# Learning a nucleotidyl transferase surface, one mutant at a time

Q: Which surface of the target does the binder cover?

A: The target is a polymerase nucleotidyl transferase domain-containing protein from Thermoprotei. The binder, a small helical protein of 88 residues, lies along one target helix, the loop that follows it and the edge of a nearby strand. Structures and outcomes alike are computed here; they are plausible, but no experiment has checked them.

Target sequence: MLRDWTKYAEAIARAVRELLPEARIYVFGSVVTGKAVGSSDVDILVVTRELPRLHLERARIKALVEERCGLPHYHPFEIHLVTPDEAEPFLRRGKVVELLI

Starting binder sequence: QKEKRKIILEILKRLRRVNRPFRKYVLDKFLSFIERNEDDGKEEKILEPLIELLEGLKDSNDSPKRLLRIILNFFKDIIFHSIIEAAQ

Predicted starting complex, target first:
Amino acid sequence: MLRDWTKYAEAIARAVRELLPEARIYVFGSVVTGKAVGSSDVDILVVTRELPRLHLERARIKALVEERCGLPHYHPFEIHLVTPDEAEPFLRRGKVVELLI
Amino acid sequence: QKEKRKIILEILKRLRRVNRPFRKYVLDKFLSFIERNEDDGKEEKILEPLIELLEGLKDSNDSPKRLLRIILNFFKDIIFHSIIEAAQ
Repeated sequence: MLRDWTKYAEAIARAVRELLPEARIYVFGSVVTGKAVGSSDVDILVVTRELPRLHLERARIKALVEERCGLPHYHPFEIHLVTPDEAEPFLRRGKVVELLI
Repeated sequence: QKEKRKIILEILKRLRRVNRPFRKYVLDKFLSFIERNEDDGKEEKILEPLIELLEGLKDSNDSPKRLLRIILNFFKDIIFHSIIEAAQ
């Protein structure tokens, strides 16, 4: 799963787009900087203006994405739902790759 | 306190039918949260999200498998946004 992370990240992005059509999707973290190890996570940043305020409603969206992608309960993908303002430090400071699906 | 324990017990009952390693991970998260409720000074920042979770789930019709995904992602959302808040 981690070795083929781009394939899974693209599937996640498609599932995210079905639920959040205007979201922009980025990958960041060790897989992008080249420092990934076998226990590393793949961080997926989902940027949307229409972000639910409650942690629980955000969690429901992430759960549906995981189900639609057929992800096992133990998987390396960390899906982060954020507003554009919350995304800014990650997009400014770090290496990110946008997924244009 | 008594109402919180009741809600936690209801969630634990729903979790019984789920894969044992995943159930254990979620239970460990709950136990850690309970232990931190005895830690003065930060109780409100941790307790309010937990109440949100327990109240939102007590009447849910989600399957046991989906419920565990929701609970895990709930804790991940809290952790990630606390990091964002600290960075600001």

Q: What does that surface offer?

A: The target helix is mostly basic at one end (Arg58, Arg60, Lys62) and acidic at the other (Glu66, Glu67). His55 and Leu56 open it, the loop presents His73 and Tyr74, and the strand adds Glu78, His80 and Val82, with Phe90 nearby. In the starting model, the binder's long fourth helix supplies most contacts, from Lys65 to Ile84. Its third helix adds Glu52, and its second adds Phe22.

Each mutant below is built on the parent sequence, meaning the best design so far.

## 1. Phe22Arg, Asp62Gln and Arg69Glu

Q: Are Phe22Arg, Asp62Gln and Arg69Glu, made together, harmful or helpful to the modelled complex?

A: Harmful, by a large predicted margin, so the parent sequence stays. In the parent, the binder's Phe22 rests on target His73 and Tyr74, Asp62 forms a salt bridge with Arg60, and Arg69 pairs with Glu66 while also bonding to the backbone of Leu71. The mutant has no reliable modelled pose, so its new contacts cannot be read. One likely factor is charge: Glu69 would face the acidic Glu66 and Glu67.

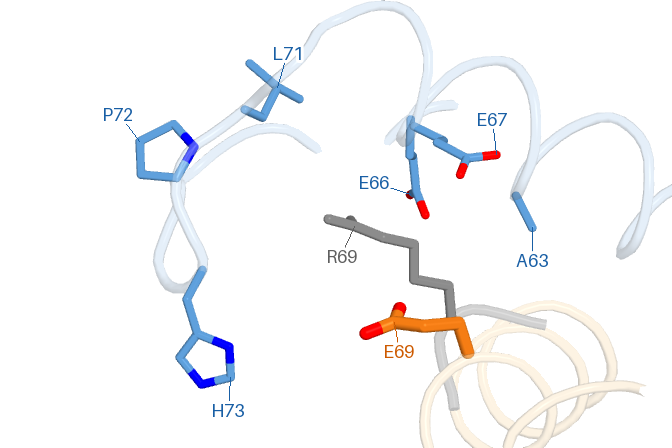
Close-up of Arg69Glu near target Glu66, Glu67 and His73, with the old side chain gray, the new one orange and the target's residues blue. Throughout, dashed lines are the polar contacts of just the one model drawn; some don't hold up in repeat predictions, and the text doesn't count them.

## 2. Arg69Met, Lys76Tyr and Asp77Asn

Q: How does the mutant with Arg69Met, Lys76Tyr and Asp77Asn stack up against the parent sequence on predicted binding?

A: Far behind it, and none of the edits is kept. All three sit on the binder's fourth helix and remove a charge. Before, Arg69 pairs with target Glu66, Lys76 with Glu78, and Asp77 with Arg58 and Lys62. The model cannot place this mutant dependably, so the loss of those salt bridges is a probable reason rather than an observed one, and no single edit can be blamed.

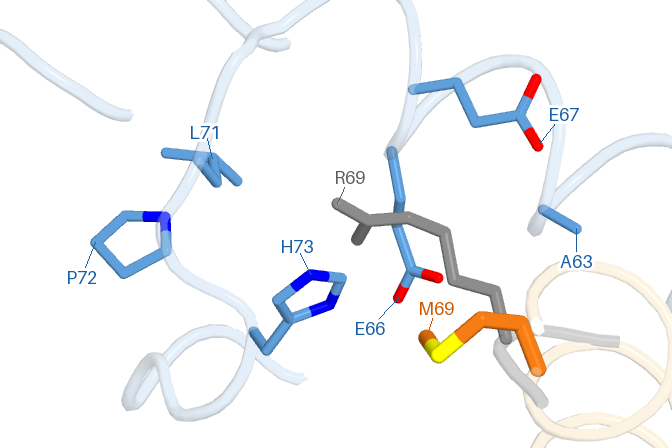
Close-up of Arg69Met, with target Glu66, Glu67, Leu71 and His73 among the residues drawn.

## 3. Arg69Lys, Asn73His and Phe74Leu

Q: Is the mutant with Arg69Lys, Asn73His and Phe74Leu worth pursuing for binding?

A: No, it is predicted to bind much worse, and the parent sequence is unchanged. Arg69 spans target Ala63, Glu66, Glu67 and His73; Asn73 lies on Ala59 and Lys62 and bonds to Glu66; Phe74 covers His55 and Leu56. Lysine keeps the positive charge, yet the trio still leaves no trustworthy pose. Leucine lacks phenylalanine's aromatic ring, which may weaken the cover over His55, but the edits cannot be separated.

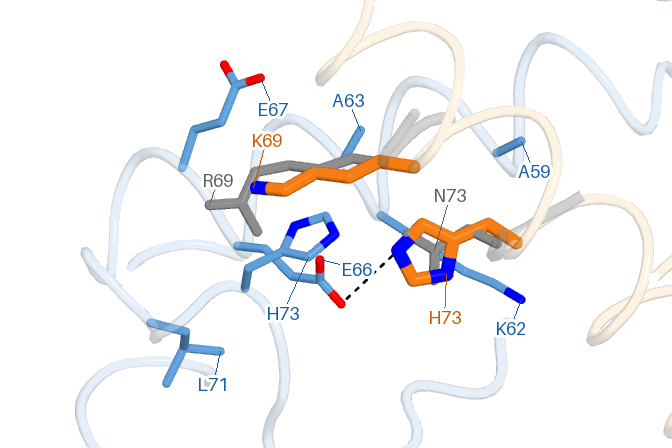
Close-up of Arg69Lys and Asn73His, with target Ala59, Lys62, Glu66 and His73 among the residues drawn.

## 4. Lys65Tyr and Ile78Leu

Q: What is the expected affinity change for the mutant with Lys65Tyr and Ile78Leu?

A: None to speak of, so the parent sequence stays. Lys65, early in the binder's fourth helix, rests on target His73, and Tyr65 does the same. Further along, Ile78 lies against His55, and so does Leu78. Isoleucine and leucine are similar in size and both greasy, which fits the level result.

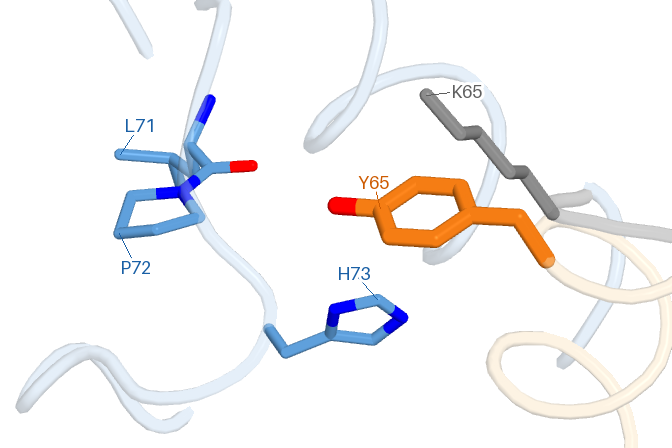
Close-up of Lys65Tyr beside target Leu71, Pro72 and His73.

## 5. Phe22Ile, Arg69His and Ile70Phe

Q: True or false: compared with the parent sequence, Phe22Ile, Arg69His and Ile70Phe together change predicted binding very little.

A: False; predicted binding deteriorates greatly, and the edits are dropped. Phe22 normally covers His73 and Tyr74 of the target, Arg69 reaches Glu66 and the backbone of Leu71, and Ile70 sits on Arg60. With all three replaced, the modelled pose is too uncertain to interpret. Histidine is shorter than arginine and less reliably charged, so a weaker hold on Glu66 is one possible cause.

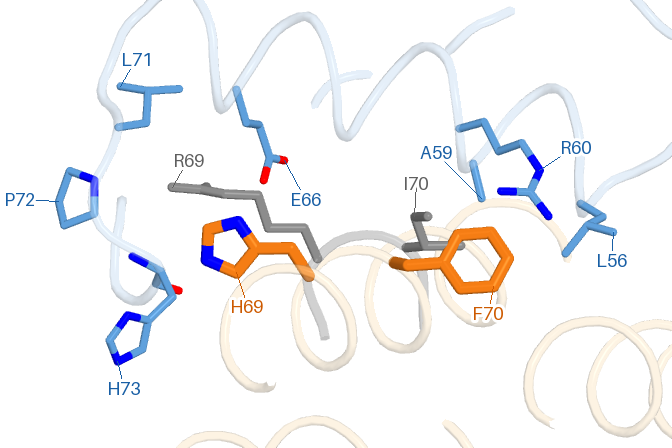
Close-up of Arg69His and Ile70Phe, with target Leu56, Arg60, Glu66 and His73 among the residues drawn.

## 6. Arg69Ser, Lys76Glu and Ile84Val

Q: Are Arg69Ser, Lys76Glu and Ile84Val together harmful or helpful to the modelled complex?

A: Neither; the prediction is roughly neutral, and the parent sequence is retained. Ser69 keeps a hydrogen bond to target Glu66 but loses arginine's salt bridge and broad packing. Glu76 now sits close to Glu78, a like charge where Lys76 had an opposite one. Val84 still touches Glu86 and Phe90, as isoleucine did. The binder's Gln88 gains a bond to the backbone of Asp85, but these contacts do not explain why so much loss costs so little.

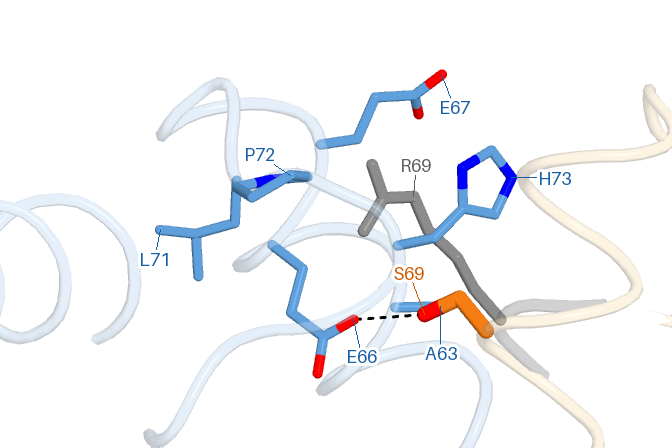
Close-up of Arg69Ser, with target Glu66, Glu67, Leu71 and His73 among the residues drawn.

## 7. Arg5Phe and Phe30Leu

Q: How does the mutant with Arg5Phe and Phe30Leu stack up against the parent sequence on predicted binding?

A: Ahead of it, so both edits are carried forward. Neither position, one on the binder's first helix and one on its second, makes lasting contact with the target before or after. The only listed change at the interface is a loss, as the binder's Lys65 no longer rests firmly on His73. The contacts therefore do not explain the gain; an effect within the binder itself is possible, but not shown.

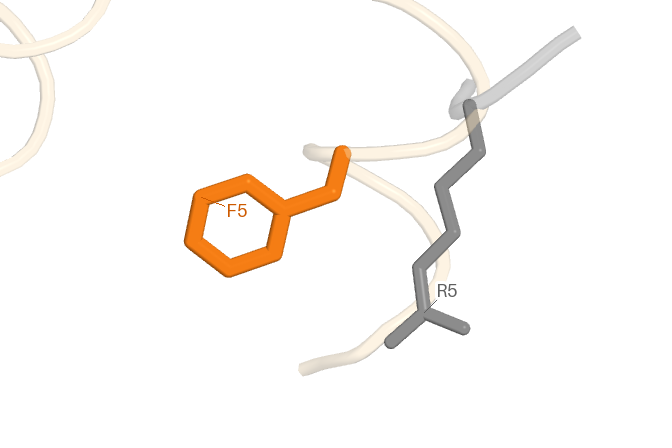
Close-up of Arg5Phe, with the old binder laid onto the new pose and no target residue close enough to be drawn.

## 8. Leu53Ile, Lys76Arg and Ala87Met

Q: Is the mutant with Leu53Ile, Lys76Arg and Ala87Met, built on that new parent, worth pursuing for binding?

A: No, it is predicted to bind worse, and the parent sequence stands. Residue 53, on the binder's third helix, only grazes target Leu56 in either form. Arg76 stays against Glu78 but loses lysine's salt bridge. Met87, near the binder's end, gains contact with Pro89, Phe90 and Arg93, where alanine had none. Asp77 also loses its salt bridge with Arg58, so weaker charge pairing may outweigh the added greasy contact.

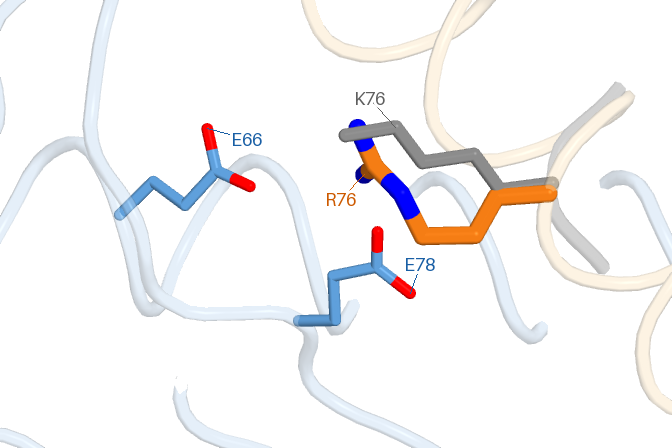
Close-up of Lys76Arg beside target Glu66 and Glu78.

## 9. Gly56Glu and Ile78Val

Q: What is the expected affinity change for the mutant with Gly56Glu and Ile78Val?

A: A decrease, so neither edit is kept. Gly56, on the binder's third helix, uses its backbone to bond with target Arg60; Glu56 loses that bond and merely brushes Leu56. Val78 still lies against His55. Nearby, Glu52 loses its bonds to the backbone of His55 and Leu56, while Pro21 and Phe22 gain backbone bonds to Tyr74. Glutamate is much bulkier than glycine, which may disturb this close-fitting stretch.

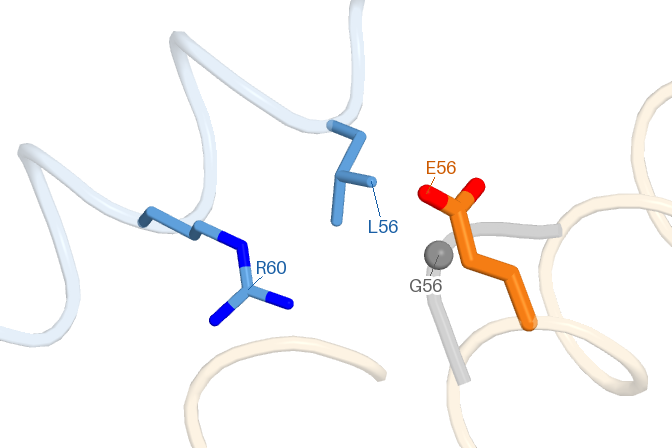
Close-up of Gly56Glu beside target Leu56 and Arg60.

## 10. Arg69Lys, Leu72Met and Phe74Tyr

Q: True or false: compared with the parent sequence, Arg69Lys, Leu72Met and Phe74Tyr together change predicted binding very little.

A: False; predicted binding deteriorates sharply, and the parent sequence is unchanged. This time the pose can be read. Lys69 keeps the salt bridge with target Glu66 but loses the bond to Leu71's backbone and the packing on Ala63 and His73. Tyr74 still covers His55 and Leu56, as phenylalanine did, while Met72 loses a slight touch on His73. Lysine has fewer hydrogen-bonding groups than arginine, a plausible part of the loss, though Glu52's bonds disappear too.

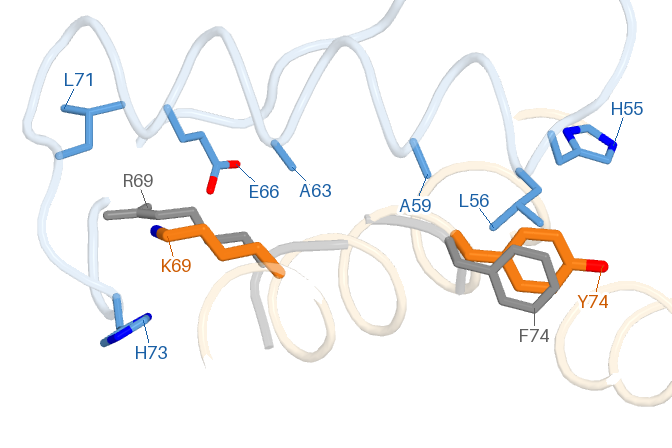
Close-up of Arg69Lys and Phe74Tyr, with target His55, Leu56, Glu66 and His73 among the residues drawn.

## 11. Asn19Ser, Lys65Ala and Ile78Leu

Q: Are Asn19Ser, Lys65Ala and Ile78Leu together harmful or helpful to the modelled complex?

A: Helpful, by prediction, and all three edits join the parent sequence. Residue 19 sits in a binder loop away from the target in both forms. Lys65 only skims target His73, whereas Ala65 forms a backbone hydrogen bond with it. Leu78 rests on His55 just as isoleucine did. Leu72 gains contact with Tyr74, while Gly56 loses its bond to Arg60 and His81 its bond to Glu86. The small alanine may allow a closer approach to the loop, but the gain belongs to the set.

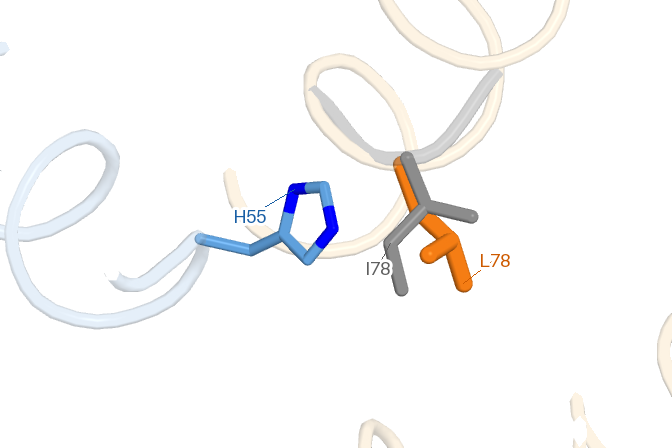
Close-up of Ile78Leu beside target His55.

## 12. Lys45Glu, Pro49Gln and Ala65Leu

Q: How does the mutant with Lys45Glu, Pro49Gln and Ala65Leu stack up against this latest parent sequence on predicted binding?

A: Far behind it, and all three edits are discarded. On the binder's third helix, Glu45 gains a salt bridge with target Arg53, and Gln49 reaches Leu54, Leu56 and the backbone of His55 and Leu56. Neither original residue touched the target. Meanwhile Glu52 loses its bond to His55's backbone, and Leu65 rests on His73 without alanine's backbone bond. New contacts partly replace old ones, and they do not explain so large a drop.

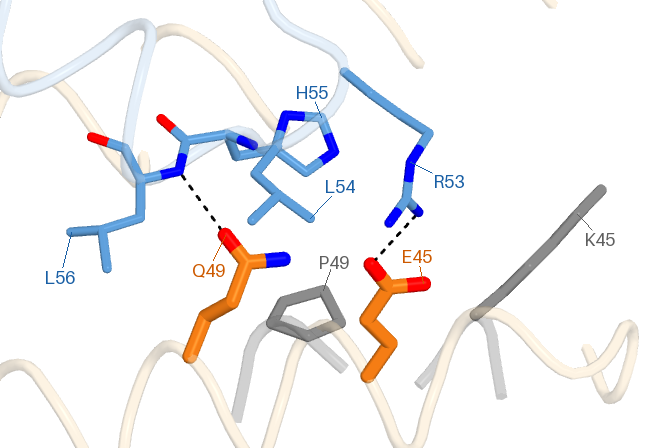
Close-up of Pro49Gln and Lys45Glu, with the old binder laid onto the new pose and target Arg53, Leu54, His55 and Leu56 drawn.

## 13. Pro49Gln and Ala65Leu

Q: Is the mutant with just Pro49Gln and Ala65Leu worth pursuing for binding?

A: No, it is predicted to bind much worse, so the parent sequence holds. The poor result does not depend on Lys45Glu, which is absent here. Gln49 lies against target His55, while Glu52 lets go of that residue. Leu65 covers His73 but gives up the backbone bond, and Arg69 loses its packing on Glu67 and His73. Leucine's extra bulk may crowd this spot, though the two edits remain entangled.

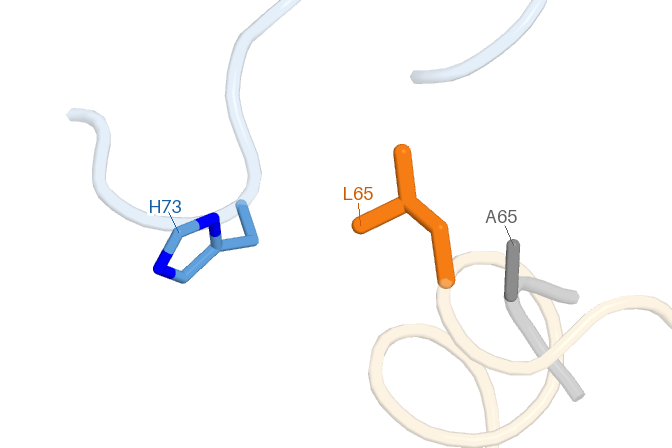
Close-up of Ala65Leu beside target His73.

## 14. Lys45Glu and Lys76Arg

Q: What is the expected affinity change for the mutant with Lys45Glu and Lys76Arg?

A: A large decrease, and the parent sequence is kept. Glu45 finds no lasting partner on the target, unlike in the earlier trio. Arg76 keeps both the packing and the salt bridge that lysine makes with Glu78. The losses lie elsewhere: Glu52 leaves His55, Ala65 drops its backbone bond to His73, and Leu68 moves off His73. Phe22 regains His73 and Tyr74, so the contacts give only a partial account.

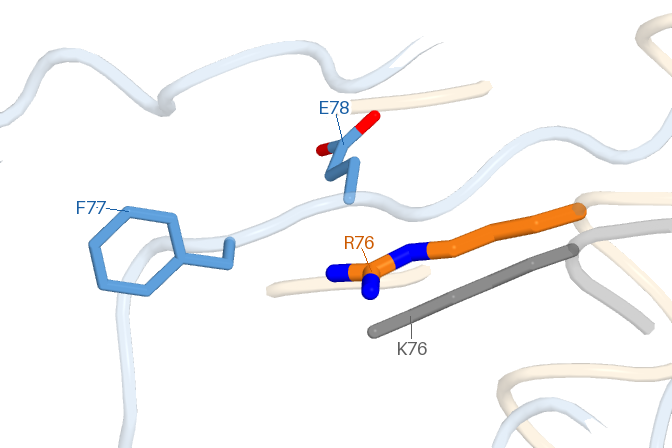
Close-up of Lys76Arg beside target Phe77 and Glu78.

## 15. Pro49Gln and Leu78Val

Q: True or false: compared with the parent sequence, Pro49Gln and Leu78Val together change predicted binding very little.

A: False; predicted binding deteriorates badly, and neither edit is adopted. Gln49 makes only a faint touch on target His55. Val78 still lies against His55, although valine is smaller than leucine and may fill the space less well. Ile70 and Glu52 come away from Leu56, and Leu72 from Tyr74. Gly56 and His81 gain hydrogen bonds, evidently without compensating in the prediction.

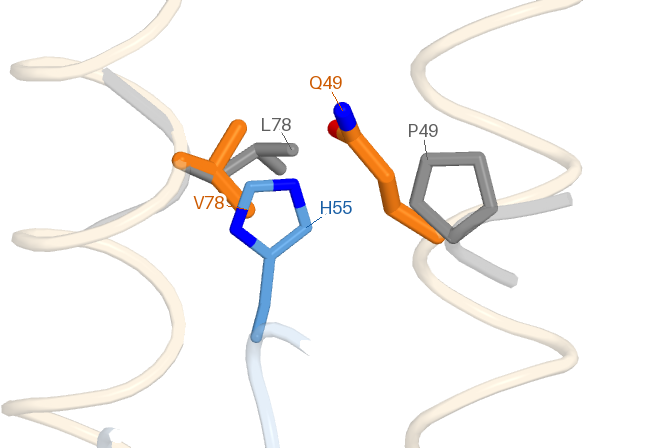
Close-up of Leu78Val and Pro49Gln beside target His55.

## 16. Glu52His, Asp62Pro and Asp77Val

Q: Are Glu52His, Asp62Pro and Asp77Val together harmful or helpful to the modelled complex?

A: Harmful, with a large predicted loss; the parent sequence stays. Glu52 bonds to the backbone of target His55 and Leu56, Asp62 pairs with Arg60, and Asp77 bonds to His55 and pairs with Arg58 and Lys62. The mutant's pose is too doubtful to show what replaces them. All three edits remove an acid facing a largely basic stretch, which probably matters, but their shares are unknown.

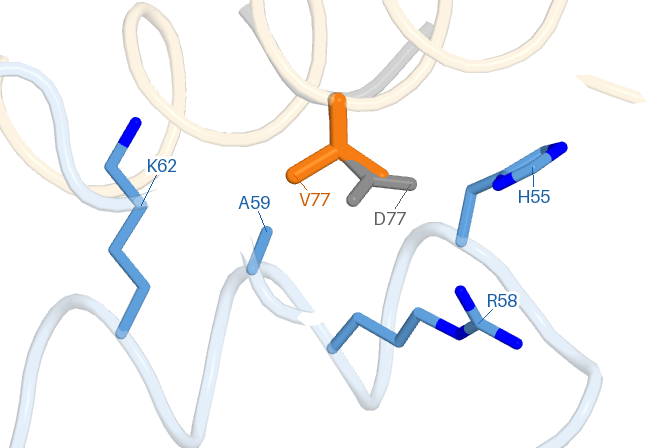
Close-up of Asp77Val beside target His55, Arg58, Ala59 and Lys62.

## 17. Ala65Leu and Phe80Leu

Q: How does the mutant with Ala65Leu and Phe80Leu stack up against the parent sequence on predicted binding?

A: Roughly level with it, so no edit is carried forward. Leu65 has no lasting contact, losing alanine's backbone bond to target His73. Leu80, late in the binder's fourth helix, still covers His80 and Phe90 but leaves Val82. His81 gains contact with His55, and Ile84 with Phe90. Leucine is also greasy, which may be why it serves here in place of phenylalanine.

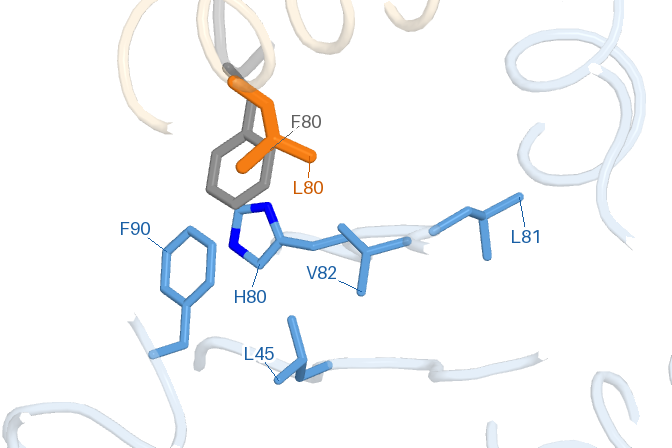
Close-up of Phe80Leu, with target His80, Val82 and Phe90 among the residues drawn.

## 18. Ile70Gln, Leu78Tyr and His81Ile

Q: Is the mutant with Ile70Gln, Leu78Tyr and His81Ile worth pursuing for binding?

A: No, it is predicted to bind far worse, and the parent sequence is unchanged. Ile70 lies on target Leu56 and Arg60, Leu78 on His55, and the side chain of His81 bonds to the backbone of Leu81. The model offers no dependable pose for the mutant. Isoleucine's side chain cannot form that hydrogen bond, one likely cost among three inseparable edits.

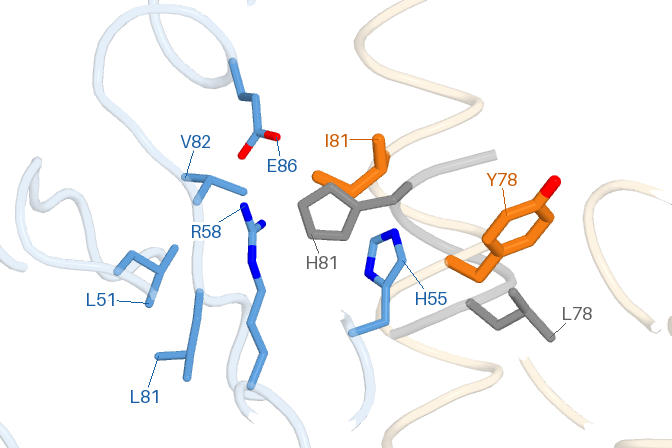
Close-up of His81Ile and Leu78Tyr, with target His55, Arg58, Leu81 and Glu86 among the residues drawn.

## 19. Leu53Ile and Ala87Met

Q: What is the expected affinity change for the mutant with Leu53Ile and Ala87Met?

A: A large decrease, so the parent sequence remains. Ile53 grazes target Leu56 as leucine did, and Met87 again gains Pro89, Phe90 and Arg93. Yet Ile70 leaves Leu56, Leu72 leaves Tyr74, and Asp77 loses its salt bridge with Arg58. Methionine's added greasy contact appears not to repay those losses.

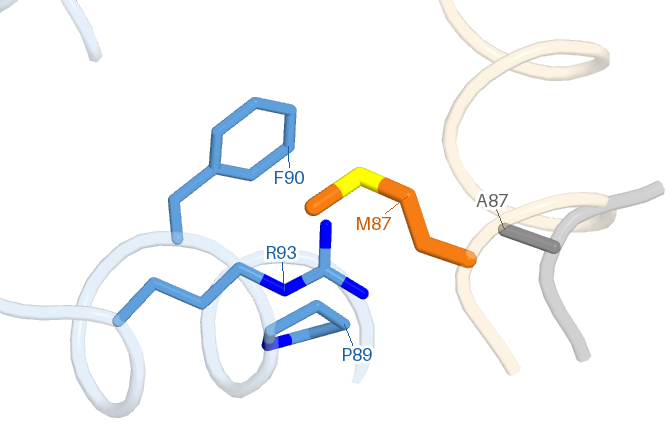
Close-up of Ala87Met beside target Pro89, Phe90 and Arg93.

## The design that comes out ahead

Q: Which sequence is the overall best by prediction?

A: It is the parent sequence set by mutant 11, which carries Arg5Phe, Asn19Ser, Phe30Leu, Lys65Ala and Ile78Leu. It is predicted to bind better than the starting design, and its modelled interface is confident.

Final binder sequence: QKEKFKIILEILKRLRRVSRPFRKYVLDKLLSFIERNEDDGKEEKILEPLIELLEGLKDSNDSPARLLRIILNFFKDLIFHSIIEAAQ

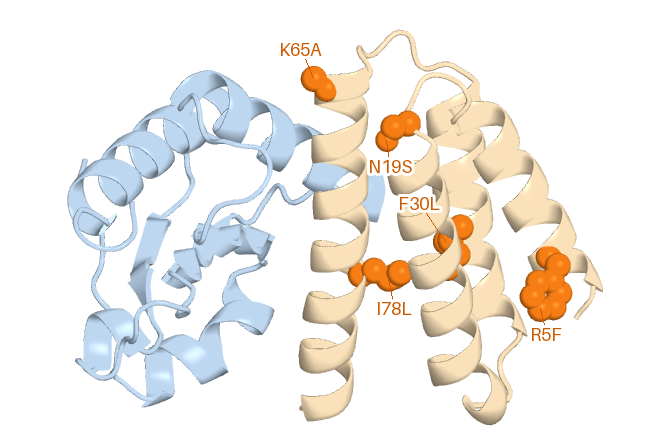
The whole final complex, with the target pale blue, the binder pale orange and the side chains that differ from the start shown as orange spheres.

## What this target wants from a binder

Q: Which positions carry the interface, and what does each need?

A: The predictions favor a fourth helix that matches the target's charges. Acids at Asp62 and Asp77 suit target Arg58, Arg60 and Lys62, and Glu52 suits the exposed backbone at His55 and Leu56. Every set that replaces one of these acids fares far worse, though always alongside other edits. Arg66 and Arg69 answer Glu66 and Glu67. Glu, Met, Lys and His at 69 all appear in much weaker sets, yet serine appears in a level one, so arginine is favored rather than proven essential.

Greasy side chains suit positions 70, 74, 78 and 80. Leucine at 78 is the safest choice seen, and leucine at 80 is tolerated. Position 65 does well with a small alanine, but its tolerance of larger residues depends on the accompanying edits.

Q: What is best avoided?

A: The predictions advise against Pro49Gln, which is present in three much weaker mutants with varied partners, and against bulk at Gly56, tested only once and in a pair. Ala87Met adds contacts but falls behind both times. Lys76 is less clear: glutamate appears in a level set, arginine in two weaker ones. The broader lesson is that more contacts do not guarantee a better prediction, and that edits away from the target, such as Arg5Phe with Phe30Leu, can accompany a gain the interface does not explain.